The target was a phage XkdN-like protein. Its binding site was mostly helical, with a stretch of strand along one edge, and it faced a 67-residue minibinder that used two helices to reach it.

Target sequence: MSALEQFLLSGEFEDQQQEIEVRLSDRFKFPFKVRALTQEENKTIRKSCQRTTIDKKTRQKVTETDTDLYTDRLMVASTVDPNFKSAELQERFGVRDGKAESLLGVMLRSGEYTALMDAVMEVNGYKDDVNDLIEEAKN

Starting binder: NKELDEIKEKIEILQKYIKKLVKELEAVEEEGSPEDKKIDAKQEKAFMKLSWLISKYRQVEIDLANQ

Predicted structure:
Amino acid sequence: MSALEQFLLSGEFEDQQQEIEVRLSDRFKFPFKVRALTQEENKTIRKSCQRTTIDKKTRQKVTETDTDLYTDRLMVASTVDPNFKSAELQERFGVRDGKAESLLGVMLRSGEYTALMDAVMEVNGYKDDVNDLIEEAKN
Amino acid sequence: NKELDEIKEKIEILQKYIKKLVKELEAVEEEGSPEDKKIDAKQEKAFMKLSWLISKYRQVEIDLANQ
């Protein structure tokens, strides 16, 4: 058993989800709270936004990804406070489809949405310049 | 608008990259293998950065409509 394994099994390791608070704008008296997602949680969200079919001509898998839906679901899942799944909040804001993503869209203004997304990137450790990824993607 | 065009170009590049990674993952025989996990990690980073770009695109689009 490695020293790392012994540490992880010990009482010294605190498996706490990293959270940060963010003031989105002066409209909100209290900060929003966001948390980091585990790799498994993120994978589950990605798969929920994908649809795989078989192309009848080629007999090959074709997977389509709804990246706008992923963006909204990422925001919902990462937000600890408020709870966008709250039926009470959805009723308060006139959301009738039961979708947390709809509440997110009704509640936040564009600048507030972006501020929340910036916090989500920060808490998950993705502060790196997107241009580095763009260069990698071209290869 | 130049800013929108630049963000849209980056979005399209990442969408194409994600499509490539999805195909690579589908070709891996063993789920959970080191190869599978390496591709998953690339997907996670790409999806996160794409989401950020989409949020920026939406913000700039709305700001221009309000001019």

All structures and binding effects described here were computed, not measured. Each candidate was made from the best design so far, the incumbent, and compared with it.

The first candidate carried F47→S in the binder's second helix, where the phenylalanine had rested against target residues R46, T65 and Y70. With serine swapped in, the design ended up a weaker predicted binder, and the change was dropped. Of those partners, S47 kept only Y70. Serine was probably too short to span this part of the site.

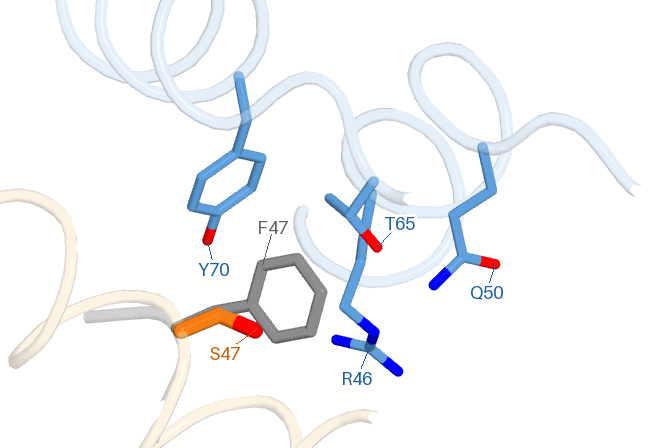
F47→S is shown with the old side chain in gray, the new one in orange, and target R46, Q50, T65 and Y70 in blue. Dashes in these pictures mark polar contacts in a single prediction; the text counts only contacts that most of the models share.

I54→V and R58→E came together. Binder I54 had lain against target T67 and T71, while R58 had formed salt bridges with target D68 and D72 and a hydrogen bond to Y113. Here the changes lowered predicted binding sharply, and the binder could not be placed reliably on the target. A glutamate facing aspartates would be expected to repel them, although the shorter valine may also have contributed.

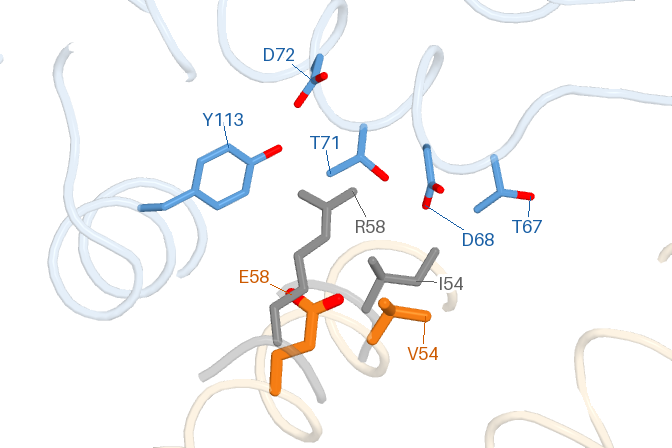
I54→V and R58→E are shown with target T67, D68, T71, D72 and Y113.

M48→R replaced a binder methionine that had nestled among target L74, M121, N124 and Y126. It left the design a far weaker binder in the prediction, with no dependable bound structure to inspect. Methionine is flexible and nonpolar, which suits a largely hydrophobic pocket. Arginine would probably have had to bury its charge there without an acidic partner.

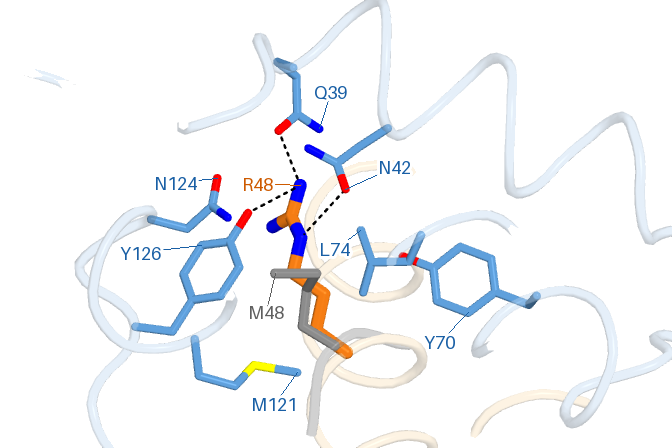
M48→R appears among target residues including L74, M121, N124 and Y126.

The next candidate combined V22→E and D40→S. Binder V22 had touched T63 on the target's strand, and D40 had formed salt bridges with target K43 and R46. These changes, one in each binder helix, weakened modelled binding. E22 made a hydrogen bond to target T65, but S40 only grazed target Q39. Losing the salt bridges was a plausible cost, though neither change was tested alone.

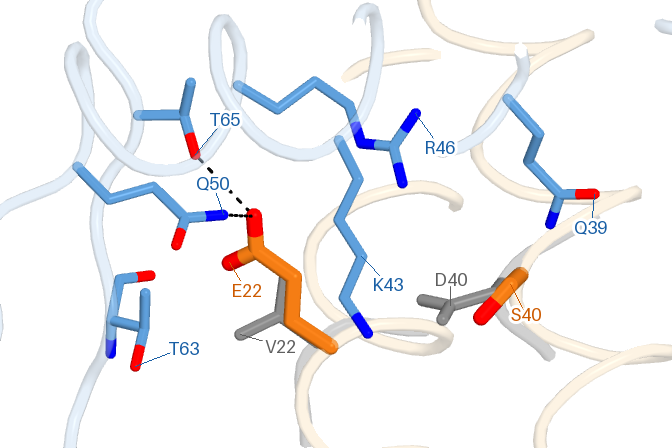
V22→E and D40→S are drawn with target Q39, K43, R46, Q50, T63 and T65.

L25→Q and E44→N were also made on the starting design. Binder L25, in the first helix, had no lasting contact with the target, while E44, in the second, had touched target N42 and hydrogen-bonded to Y126. With this pair swapped in, the design ended up a stronger predicted binder and became the incumbent.

Q25 now hydrogen-bonded to target K47. N44 stayed against target N42 and formed hydrogen bonds with R46 and with Q39, including its backbone. An amide can both donate and accept hydrogen bonds, which may have suited these polar surroundings, but the gain could not be assigned to either change alone.

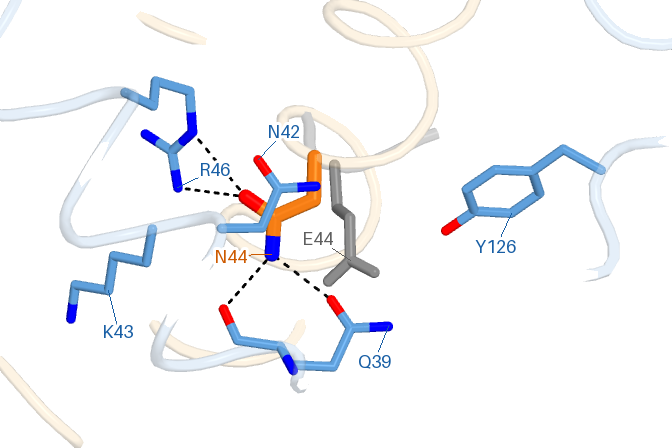
E44→N is shown beside target Q39, N42, K43, R46 and Y126.

R58→K exchanged one basic binder residue for another. In the new incumbent, the arginine had paired with target D68. Here the change kept computed binding about steady, so R58 stayed. Lysine made the same salt bridge, suggesting that a positive charge mattered more at this position than the particular shape of arginine.

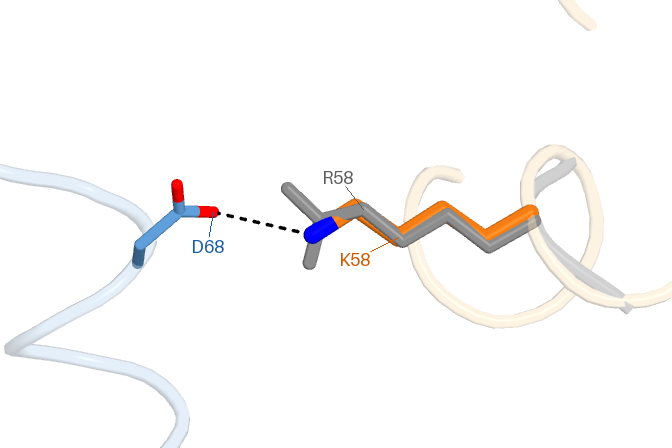
R58→K is drawn with target D68.

Q43→F put an aromatic ring in place of a binder glutamine that had both leaned on target R46 and hydrogen-bonded to it. The change left the design a weaker predicted binder. F43 still lay against R46, without the hydrogen bond. In the first helix, binder V22 and E26 also lost target T63, and Q25 lost target K47, so the bulky ring may have disturbed how that end of the binder sat.

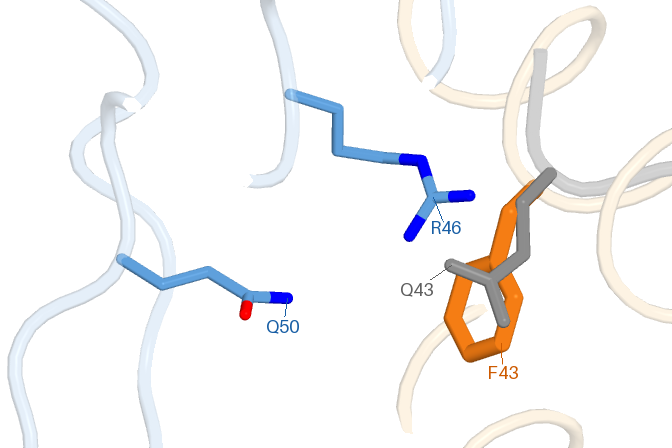
Q43→F appears next to target R46 and Q50.

K45→V shortened a binder side chain that had rested on target Y126. This change, which also removed a positive charge, left modelled binding much as it was and was not kept. Valine still touched Y126, although binder K49 lost its hydrogen bonds to the target backbone. The nonpolar part of the lysine had apparently supplied a contact that valine could also provide.

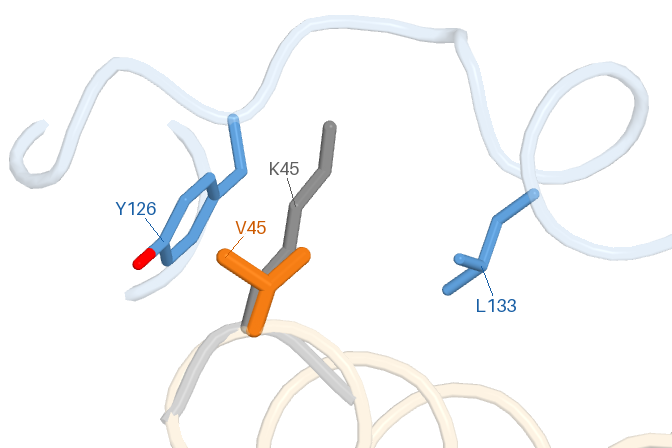
K45→V is shown with target Y126 and L133.

D40→E and Q43→I altered neighboring turns of the second helix. Binder D40 had paired with target K43 and R46, and Q43 had hydrogen-bonded to that same arginine. Once both were swapped in, predicted binding ended up weaker. E40 kept the salt bridge to R46 but merely touched K43, and I43 met R46 without a hydrogen bond. As with Q43→F, the first helix lost its contacts with target T63 and K47. That hinted at a similar disturbance, though either change could have caused it.

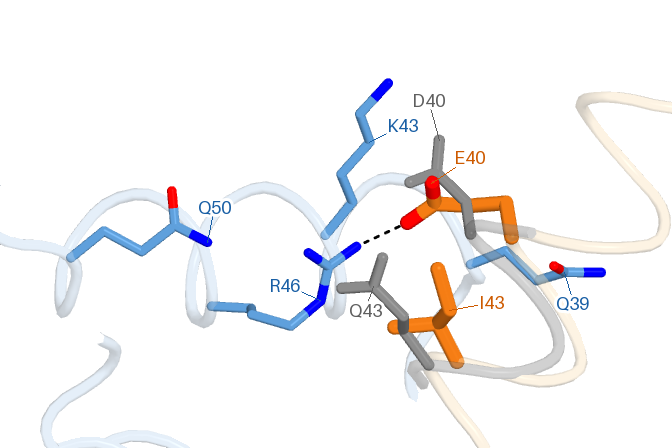
D40→E and Q43→I are drawn with target Q39, K43, R46 and Q50.

F47→Q returned to the binder phenylalanine that lay against target R46, T65 and Y70. Here the change raised predicted binding, and it joined Q25 and N44 in the incumbent. Q47 stayed against Y70 and added a hydrogen bond to target T67. Read beside the serine result, this suggested that the position needed reach more than an aromatic ring. Glutamine was long enough to touch the tyrosine while offering a polar tip to the threonine.

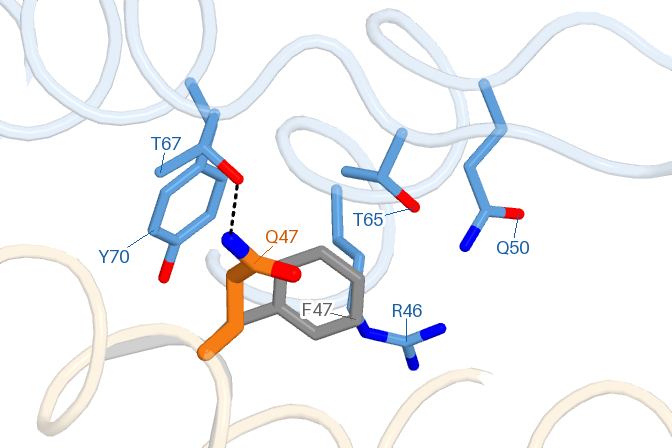
F47→Q is shown among target R46, Q50, T65, T67 and Y70.

Q43→L again replaced the binder glutamine that hydrogen-bonded to target R46. It left the design an about equally good binder by computation, and Q43 was retained. Leucine lay against R46, the first helix kept its contacts, and binder N44 gained a hydrogen bond to the backbone of target K43. The glutamine's own hydrogen bond therefore seemed dispensable. Leucine may have fitted more easily than phenylalanine or isoleucine, but those were tested before Q47 was present.

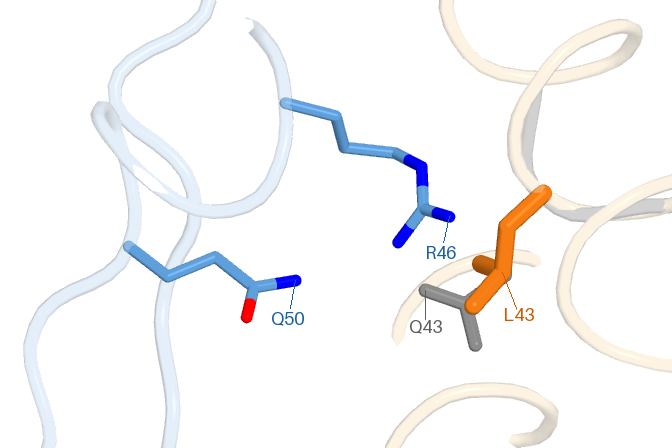
Q43→L appears beside target R46 and Q50.

K42→T removed a binder lysine that had formed a salt bridge with target E136. This second-helix change left predicted binding essentially as it was and was not adopted. T42 made no persistent contact with the target. Salt bridges open to water often contribute little, which may explain why this one could be spared.

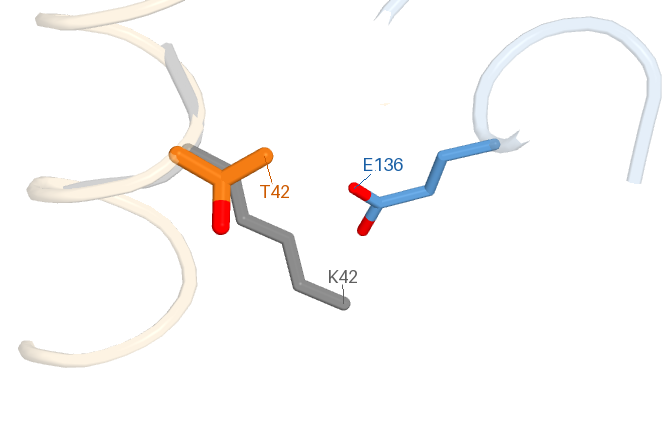
K42→T is drawn with target E136.

K49→T changed a binder lysine that had stretched across target M121, Y126, V130 and L133 and hydrogen-bonded to the backbone of Y126. With threonine swapped in, the design ended up a stronger predicted binder and took over as the incumbent.

T49 gave up Y126 but kept M121, V130 and L133. Nearby, binder Y17 settled against target L133, while binder K10 lost its hydrogen bond to target N131. A compact, uncharged residue probably suited this hydrophobic patch better than lysine, whose charge is costly to remove from water. Losing a hydrogen bond need not make a design worse.

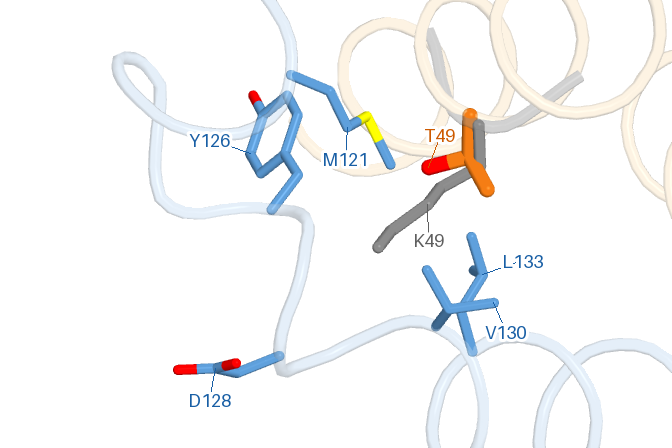
K49→T is shown with target M121, Y126, D128, V130 and L133.

D40→H replaced the binder aspartate that paired with target K43 and R46, this time with no accompanying change. Here computed binding held roughly steady, and D40 stayed. Histidine rested against K43 and hydrogen-bonded to R46. A negative charge thus appeared not to be essential, which cautioned against blaming the earlier V22→E and D40→S result on charge alone.

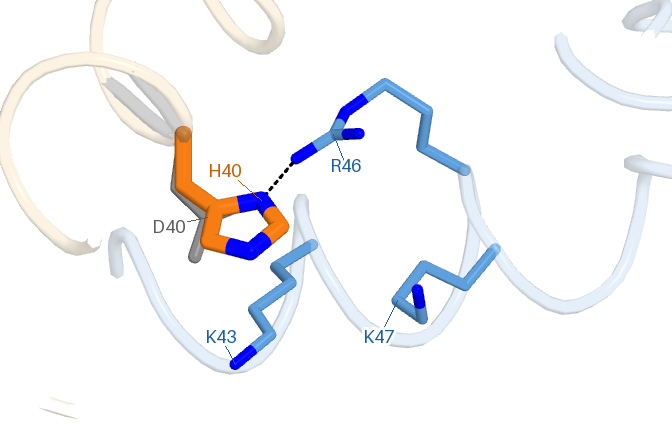
D40→H appears with target K43, R46 and K47.

I62→E lay near the end of the binder's second helix, where isoleucine had only brushed target S110. The change left the design about as good a predicted binder as the incumbent and was set aside. E62 gained a hydrogen bond to S110 while binder Q59 lost its own to that serine, so one interaction may simply have replaced another.

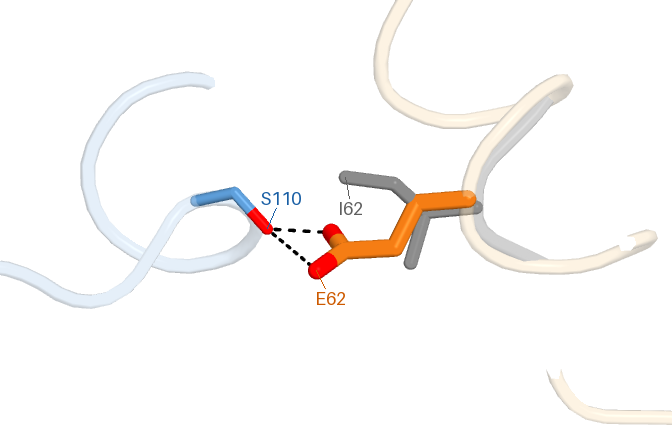
I62→E is shown beside target S110.

D36→E lengthened an acidic binder residue that had made only glancing contact with target K43. This conservative change left modelled binding about where it was, and D36 remained. E36 found no regular partner on the target, suggesting that the position was too peripheral for extra length to matter.

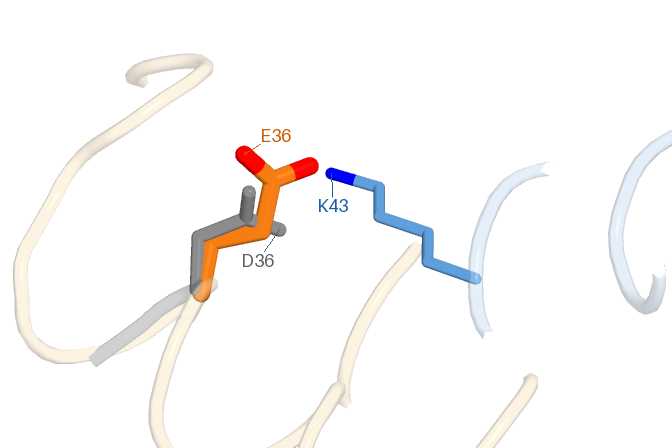
D36→E is drawn with target K43.

A46→T enlarged a binder alanine that had scarcely reached target L133. With threonine swapped in, the design was predicted to bind much like the incumbent, which stood. T46 also just skimmed L133, and binder K42 gained some packing against target E136. The added bulk apparently found little to fill.

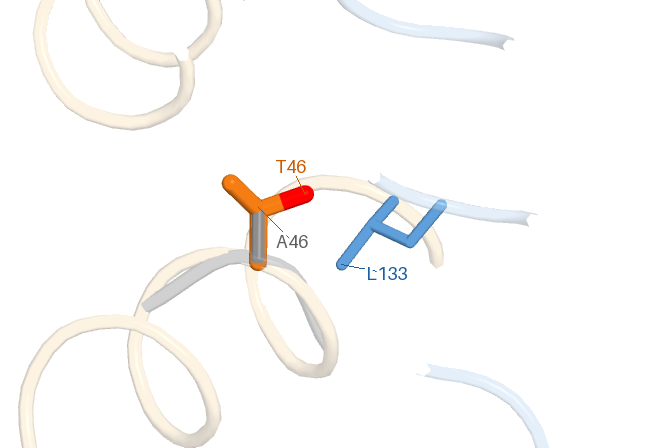
A46→T appears next to target L133.

K38→E and S55→V were tried together in the second helix. Binder K38 had no stable contact with the target, and S55 had lightly touched target T114 and M117. Here the pair kept predicted binding about level and was not carried forward. E38 remained unengaged, whereas V55 fitted against target Y113, T114 and M117. Binder S51 lost its own contact with M117, so the packing may have been redistributed more than improved. Opposing effects of the two changes could not be excluded.

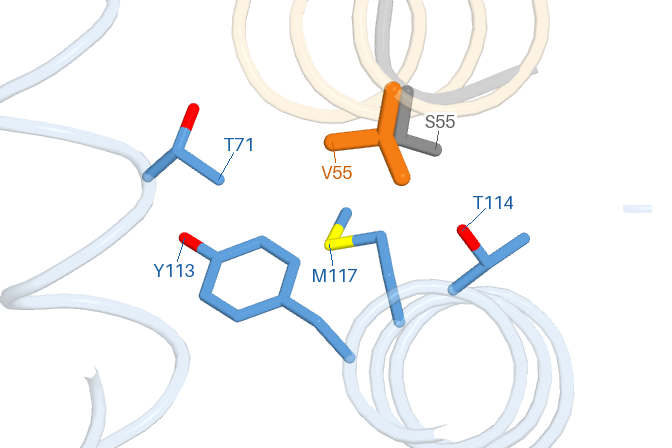
S55→V is shown with target T71, Y113, T114 and M117.

The best design overall carried L25→Q, E44→N, F47→Q and K49→T, and its predicted binding was far better than that of the starting binder.

Final binder: NKELDEIKEKIEILQKYIKKLVKEQEAVEEEGSPEDKKIDAKQNKAQMTLSWLISKYRQVEIDLANQ

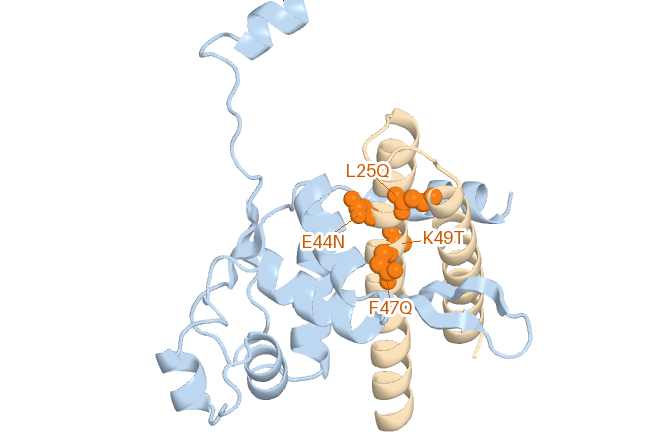
The final complex is shown with the target in pale blue, the binder in pale orange, and side chains that differ from the start as orange spheres.

For this target, the predictions favored a binder whose second helix laid uncharged side chains into the hydrophobic center of the site. Binder M48 sat among target L74, M121 and Y126, and a compact T49 met target M121, V130 and L133. Binder S51 and W52 lay alongside, while I13, L14 and Y17 covered the target's last helix, although none of these was varied.

Around that center, the predictions favored polar side chains of the right length: glutamine at binder position 47 to reach target T67 and Y70, and, as a pair, asparagine at 44 facing target Q39 and R46 with glutamine at 25 facing target K47. Binder position 58 accepted either arginine or lysine opposite target D68. Near target R46, position 40 accepted aspartate or histidine, and position 43 glutamine or leucine. The changes tried at binder positions 36, 42, 45, 46 and 62 made little difference.

Above all, the predictions argued against arginine at binder position 48 and against glutamate at 58 combined with valine at 54. They also disfavored lysine at 49, serine at 47, phenylalanine at 43, and the pairings of V22→E with D40→S and of D40→E with Q43→I.